# Mutating a minibinder against ribosomal protein bS6

The target was the bacterial small ribosomal subunit protein bS6.

Target sequence: MNLYEHTIVARQDTSPAQVKQLTEKYSKIVEKNEGEIVQTEDWGLLNLAYIIKKNKKGIYMHFKIKGPGKIIDELEKNEAIDKNLLRYMTVKVKKFNLEAKYFSKKDEYEKKEYKKEYNRD

Starting binder: GNYSQEDLIMALIKLMLELEPEALRELIEMAPEFPEVEVTANDGSLTMEVEEDGTIDISISNKFGDLAAKISSEKDIEDLIKKYIKMQ

A model of the two together, with the target as the first chain:
């Protein structure tokens, strides 16, 4: 049994209802392929390092997965044809940190521009 | 300093999804705390493993080819980054 951190990035115009549907879709694929969803996180709308298919932002969804490697094959097959998704990545890990927070929406919203504006004025 | 698994994931996003070659340096700097790394993404894969003597083995595969390197010095990092840029 392996541990994976799986990240998918959806189009910036994906609604909250669609985000929930995508999370459920990929969770079901994991469960149907002898896997367990240990944790899911909605990282929300974040800036992309560059524009992807006319998206300056993306909605990041993160899954901590326990199970056999075939799960990753099935996830990637479905993600490659999913028109809602821009990107996907899987990292094999040795353990999980279930209390970790990857992103803060406040940090993303509070850009340098706000802080520099205060410092100048 | 100490790197978190979250730091590792962010460096891998830069490297594997955004194709930013300088993220290789960030990843290699994390090797002492993450001695075995295995990644798949849209267009490729990466493995990193630290040997008992501290040498870092890196393999990168994508649709343009394969790279493998053993890292024991700053020069090795610079050489790998140059090769990765040319492979793209």
């Amino acid at each position: 049994m392996n541990l994976y951190e799986h990240t998918i990035v959806a189009r910036q115009d994906t609604s909250p209802a669609q985000v929930k549907q995508l999370t459920e879709k990929y969770s079901k694929i994991v469960e149907k392929n002898e896997g367990e969803i240990v944790q899911t996180e909605d990282w929300g709308l974040l800036n992309l390092a560059y524009i992807i298919k006319k998206n300056k932002k993306g909605i990041y969804m993160h899954f901590k997965i326990k199970g056999p490697g075939k799960i990753i094959d099935e996830l990637e097959k479905n993600e490659a044809i999913d028109k809602n998704l821009l990107r996907y990545m899987t990292v094999k890990v040795k353990k999980f940190n279930l209390e970790a927070k990857y992103f803060s929406k406040k940090d993303e919203y509070e850009k340098k521009e706000y802080k520099k504006e205060y410092n100048r004025d | 300093g100490n790197y978190s698994q979250e730091d590792l994931i962010m460096a891998l996003i830069k490297l594997m999804l955004e194709l930013e070659p300088e993220a290789l340096r960030e990843l290699i700097e994390m090797a002492p705390e993450f001695p075995e790394v295995e990644v798949t993404a849209n267009d490729g894969s990466l493995t990193m493993e630290v040997e008992e003597d501290g040498t870092i083995d890196i393999s990168i595969s994508n649709k343009f080819g394969d790279l493998a390197a053993k890292i024991s010095s700053e020069k090795d990092i610079e050489d790998l980054i140059k090769k990765y840029i040319k492979m793209q």

All structures here were computed, and every effect on binding is a prediction drawn from them, not a measurement.

## The first helix and first strand

Predicted affinity after L12I and M16L stood below that of the starting design, our initial template. Both binder positions lie in the first helix. Ile12 kept leucine's contacts with target Met89 and Val91, but Leu16 lost methionine's hold on Met89. The shorter side chain may have fallen short, though neither mutation was tested alone.

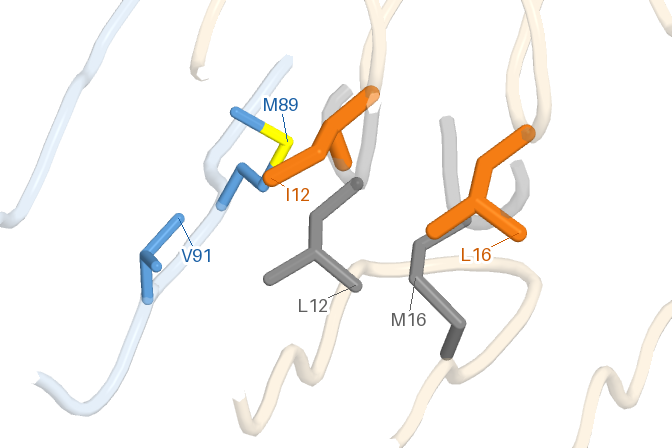
L12I and M16L near target Met89 and Val91, with old side chains gray, new ones orange and target residues blue. Here and below, any dashes link polar atoms that lie close in one sampled model; only those that persist from model to model count as bonds in the text.

With T40S in the first strand, the binder's modelled grip held steady. Serine kept both the hydrogen bond to target Glu76 and the backbone pairing with Thr90, so threonine's methyl group seemed dispensable. The template stayed unchanged.

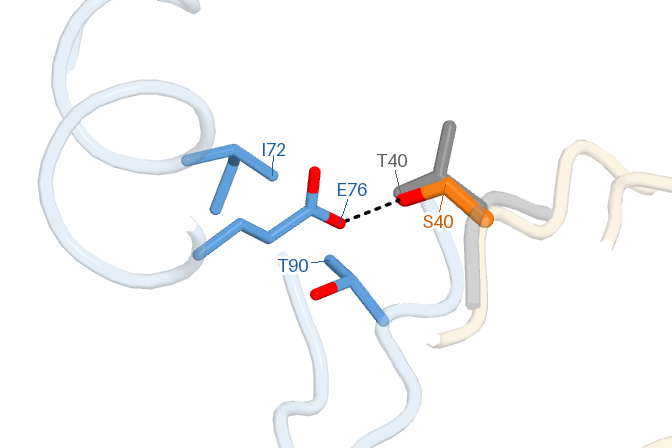
T40S beside target Ile72, Glu76 and Thr90.

Installing E38P and N42S gave a predicted inferior binder. Pro38 kept a backbone hydrogen bond to target Lys92 but lost the salt bridge, while Ser42, in the loop after the strand, preserved asparagine's contacts with Arg87 and Tyr88. Proline often suits strands poorly, but the pair leaves the cause open.

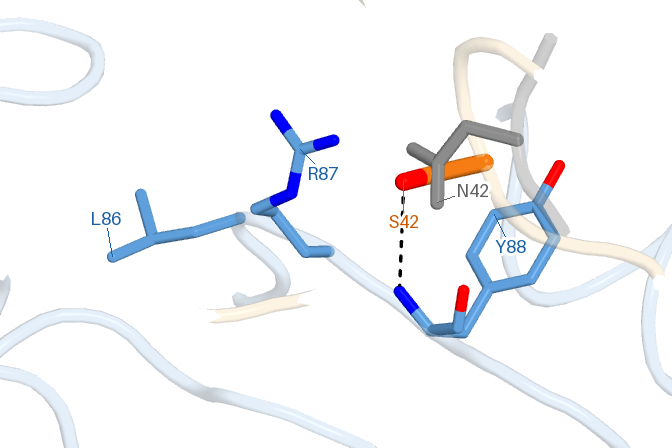
N42S beside target Leu86, Arg87 and Tyr88.

The variant bearing Q5V and L12K greatly underperformed the template in the predictions. Binder Gln5, early in the helix, had hydrogen-bonded to target Glu5 and the Lys95 backbone, which a valine side chain cannot do. Lys12 brought charge to the hydrophobic Met89 and Val91 patch. Neither new residue kept a stable contact, and the binder shifted position.

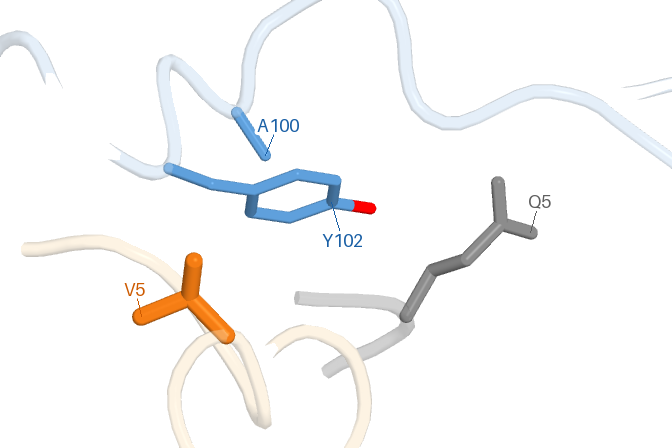
Q5V near target Ala100 and Tyr102, with the old binder laid onto the new pose.

Computed affinity after E38D and N42A was about level with the template's, and the pair was not kept. The salt bridge to target Lys92 and the contact with Arg87 disappeared, but both positions retained their backbone pairing, with Lys92 and Tyr88. The main chain appeared to matter most here.

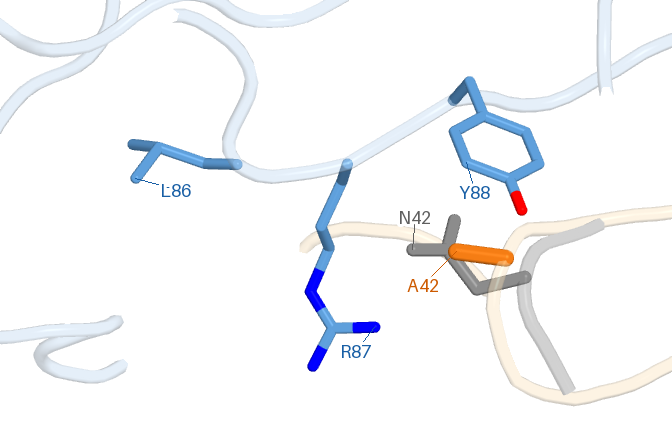
N42A beside target Leu86, Arg87 and Tyr88.

## The helix end and nearby loops

Once E18D and T40S were present, the predicted hold tightened, and this variant became the template. At the helix end, Glu18 had touched target Ala49 and Tyr50. The shorter Asp18 stayed against Ala49, hydrogen-bonded to Tyr109 and formed a salt bridge with Lys112. Binder Met10 and Ile13 also met Tyr109, and Asp7 paired with Lys105. Ser40 bonded as before and had been neutral alone, making E18D the likelier cause.

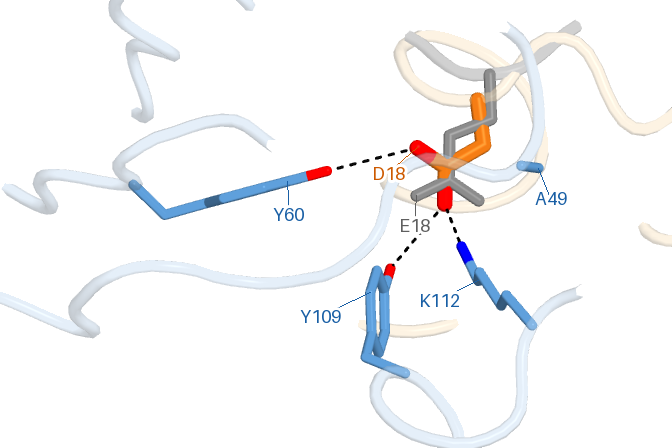
E18D among target Ala49, Tyr60, Tyr109 and Lys112, with the old binder laid onto the new pose.

With E20A installed, the design was a far weaker binder in the model. Glu20, in the loop after the helix, had rested against target Ala49 and paired with Lys112. Alanine did neither, suggesting that the acid's reach or charge helped secure this end.

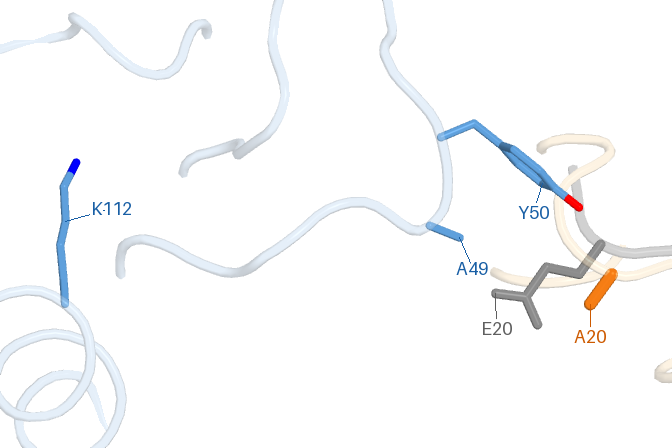
E20A near target Ala49, Tyr50 and Lys112.

The binder carrying D18L and N42E was predicted to fall far short of the template. Leu18 touched target Tyr50 but could not replace aspartate's polar bonds to Tyr109 and Lys112. Glu42 still touched Tyr88 but lost its hydrogen bonds there, including the backbone pairing. Either loss could have contributed.

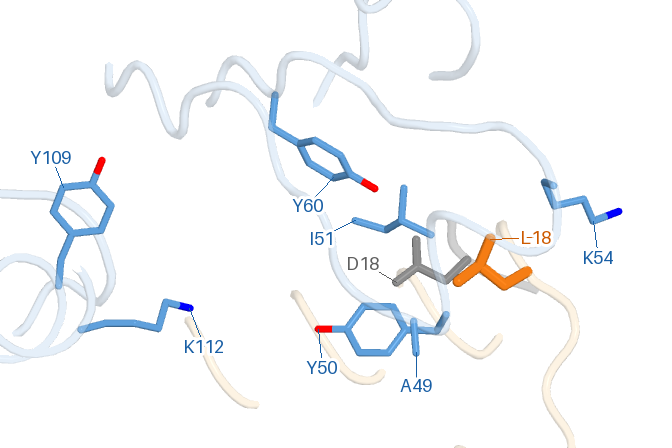
D18L near target Ala49, Tyr50, Tyr109 and Lys112.

## The helix face and the target's sheet

Modelled affinity after E6F roughly matched the template's, so Glu6 stayed. Near the helix start, glutamate had lain against target Ala100 and Tyr102, whereas phenylalanine met Tyr102 and Phe103. Losses elsewhere, including bonds to Lys105 and Tyr109, may have offset any benefit from the ring.

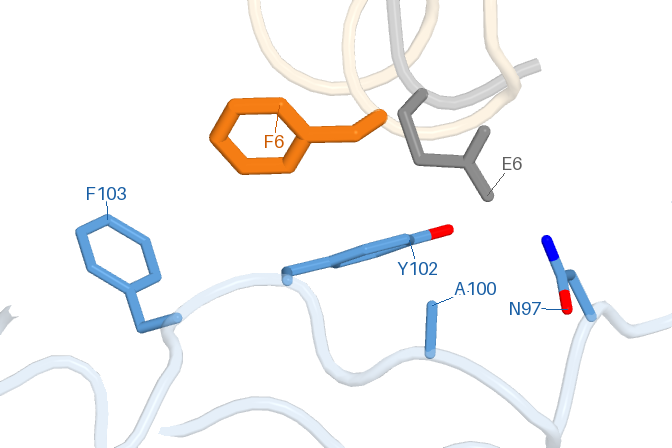
E6F near target Asn97, Ala100, Tyr102 and Phe103.

Given I9T, L19V and V39K, the computed grip loosened sharply. Thr9 in the helix lost isoleucine's contact with target Val91, and Val19 in the loop traded Tyr50 for Tyr60. Lys39 in the strand left Met89 and Val91 and only grazed Thr90, and the binder shifted. Two polar replacements at one hydrophobic patch plausibly hurt, though no single mutation can be blamed.

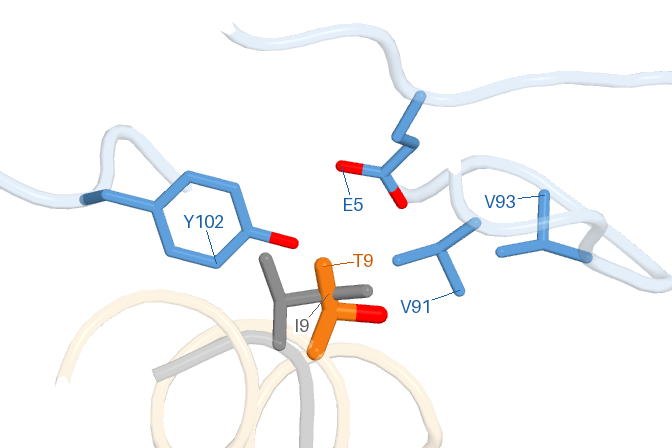
I9T near target Glu5, Val91, Val93 and Tyr102.

Introducing E6A and I13G yielded a poorer predicted binder. Ala6 kept target Tyr102 but lost Ala100. Ile13 had lain against Trp43 and Tyr109, while glycine merely brushed Met89. Glycine both removes packing and tends to destabilize helices, so it was the likelier culprit, although it was not isolated.

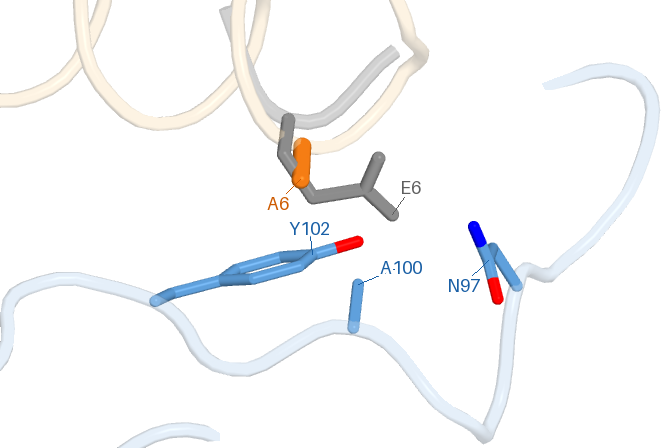
E6A near target Asn97, Ala100 and Tyr102.

The V39Q variant performed far below the template computationally. Valine had nestled against target Met89 and Val91, and with glutamine no reliable binding arrangement emerged. This single change suggested that the strand needs a compact, nonpolar side chain here.

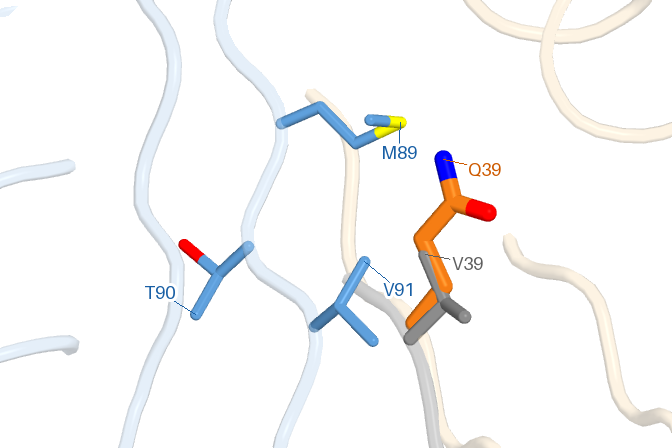
V39Q at target Met89, Thr90 and Val91.

Predicted affinity after L17I rose above the template's, and the mutation was carried forward. Late in the helix, isoleucine kept leucine's contacts with target Arg87 and Met89 and added Val9. Its earlier branch point may fit this surface better. The binder's Asp7 bridge to Lys105 and its Met10 and Ile13 contacts with Tyr109 vanished, so those were apparently not essential.

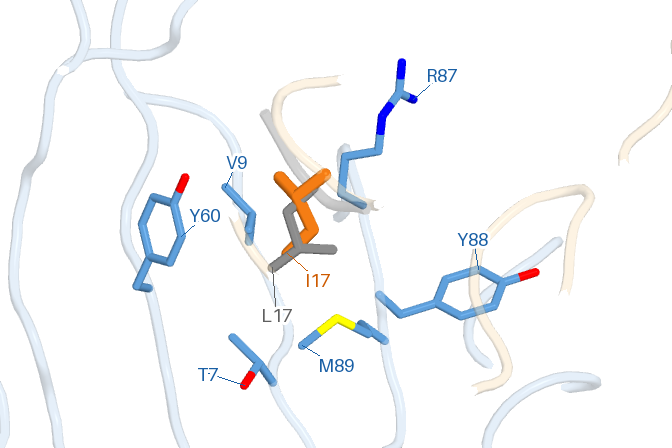
L17I among target Val9, Tyr60, Arg87 and Met89.

## Both ends of the helix and the strand's edge

With Q5R present, the modelled hold weakened greatly. Glutamine had hydrogen-bonded to target Glu5 and the Lys95 backbone while touching Val93. Arginine only skimmed these residues, despite a charge complementary to Glu5. Fit and hydrogen-bond geometry seemed to count for more than charge.

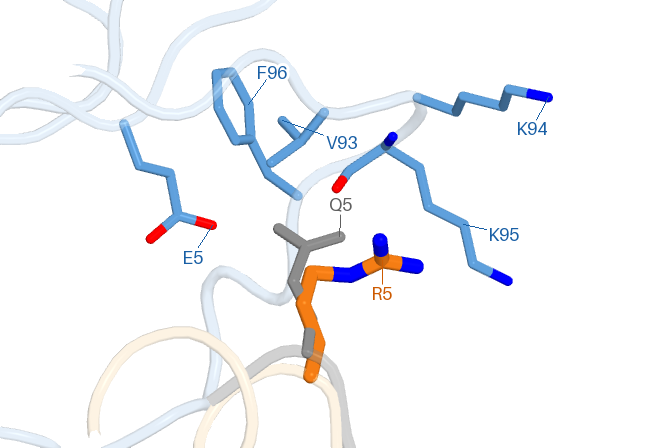
Q5R near target Glu5, Val93 and Lys95.

Installing D7E, L19G and N42S produced a predicted superior binder, which became the template. Helix position 7 had no lasting target contact before or after, Gly19 largely gave up target Tyr50, and Ser42 kept asparagine's contacts. Elsewhere, binder Met10 reached target Trp43, and binder Asp43 formed a salt bridge with Arg87. The mutated residues' own contacts do not explain the gain, and none can take sole credit.

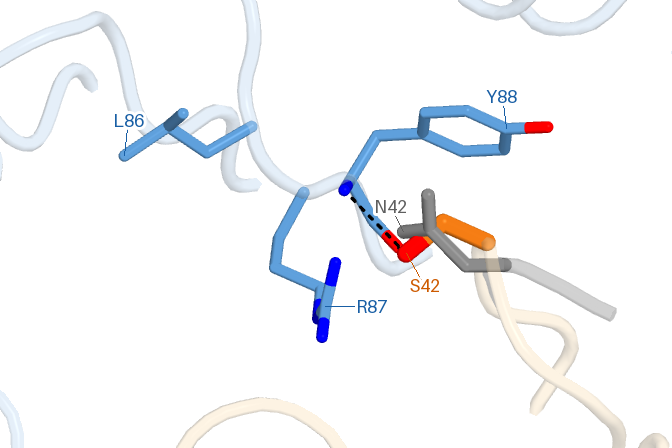
N42S next to target Leu86, Arg87 and Tyr88.

The binder bearing E6S was predicted to perform like the template and was not adopted. Glutamate had hydrogen-bonded to target Asn97 and touched Ala100, Lys101 and Tyr102. Serine bonded to the Lys101 backbone instead and kept Tyr102, again suggesting a tolerant position.

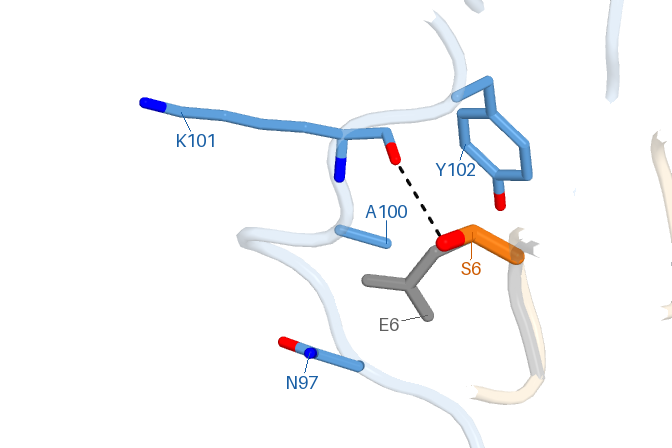
E6S near target Asn97, Ala100, Lys101 and Tyr102.

Computed affinity after L12K, S40W and S42D stood far below the template's, with no trustworthy bound structure. Lys12 again put charge by target Met89 and Val91, bulky Trp40 replaced the hydroxyl that bonded to Glu76, and Asp42 added charge at the Tyr88 pairing. Any of them might have disrupted docking.

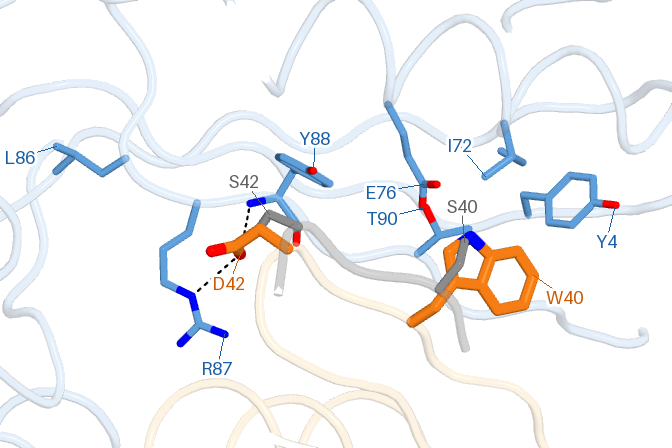
S40W and S42D near target Glu76, Arg87, Tyr88 and Thr90.

With Q5L, M10K and I17R in the helix, the predicted grip slackened greatly and the binder moved. Leu5 lost glutamine's hydrogen bonds. Lys10 hardly reached target Tyr102, where methionine had touched Trp43, Tyr102 and Phe103. Arg17 hydrogen-bonded to Tyr60 but lost Val9 and Met89. Each change looked chemically mismatched, though their effects cannot be separated.

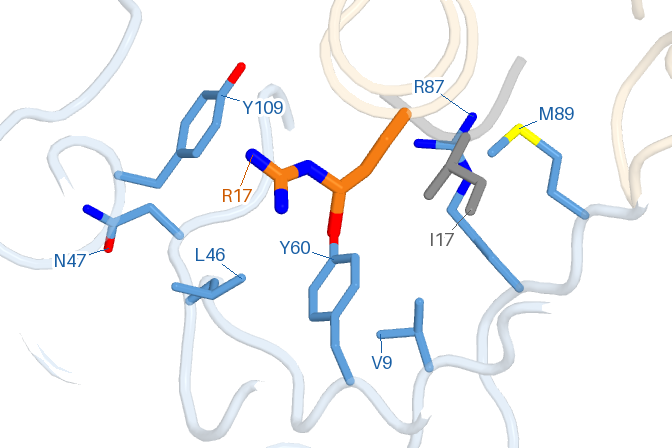
I17R near target Val9, Tyr60, Arg87 and Met89.

## What bS6 wants from a binder

The best design carried D7E, L17I, E18D, L19G, T40S and N42S. It was predicted to bind far better than the start, with a confidently modelled interface.

Final binder: GNYSQEELIMALIKLMIDGEPEALRELIEMAPEFPEVEVSASDGSLTMEVEEDGTIDISISNKFGDLAAKISSEKDIEDLIKKYIKMQ

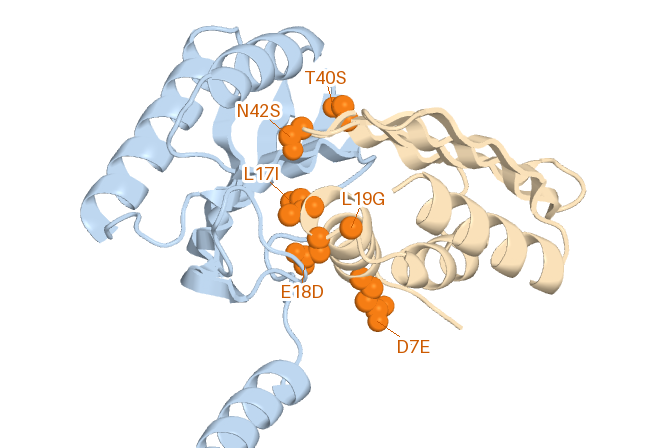
The final complex, with the target pale blue, the binder pale orange and side chains that differ from the start as orange spheres.

The predictions favor a hydrophobic center. Binder Ile9, Leu12, Met16, Ile17, Val39 and Ala41 covered the target's Met89 and Val91 patch, while Met10 and Ile13 met Trp43. Single mutations gave the clearest support for isoleucine at 17 and valine at 39.

Around that center, the models favor glutamine at binder position 5, bonding to target Glu5 and the Lys95 backbone, and aspartate at 18 and glutamate at 20 beside target Ala49. They also favor backbone pairing from binder positions 38, 40 and 42 to target Lys92, Thr90 and Tyr88, with a small hydroxyl side chain at 40 for Glu76. Position 6 tolerated both serine and phenylalanine.

The predictions argue against charged or polar residues in the hydrophobic center, replacing Gln5 and trimming Glu20. Proline at 38, glycine at 13, tryptophan at 40 and acids at 42 also warrant caution, though each appeared only alongside other mutations.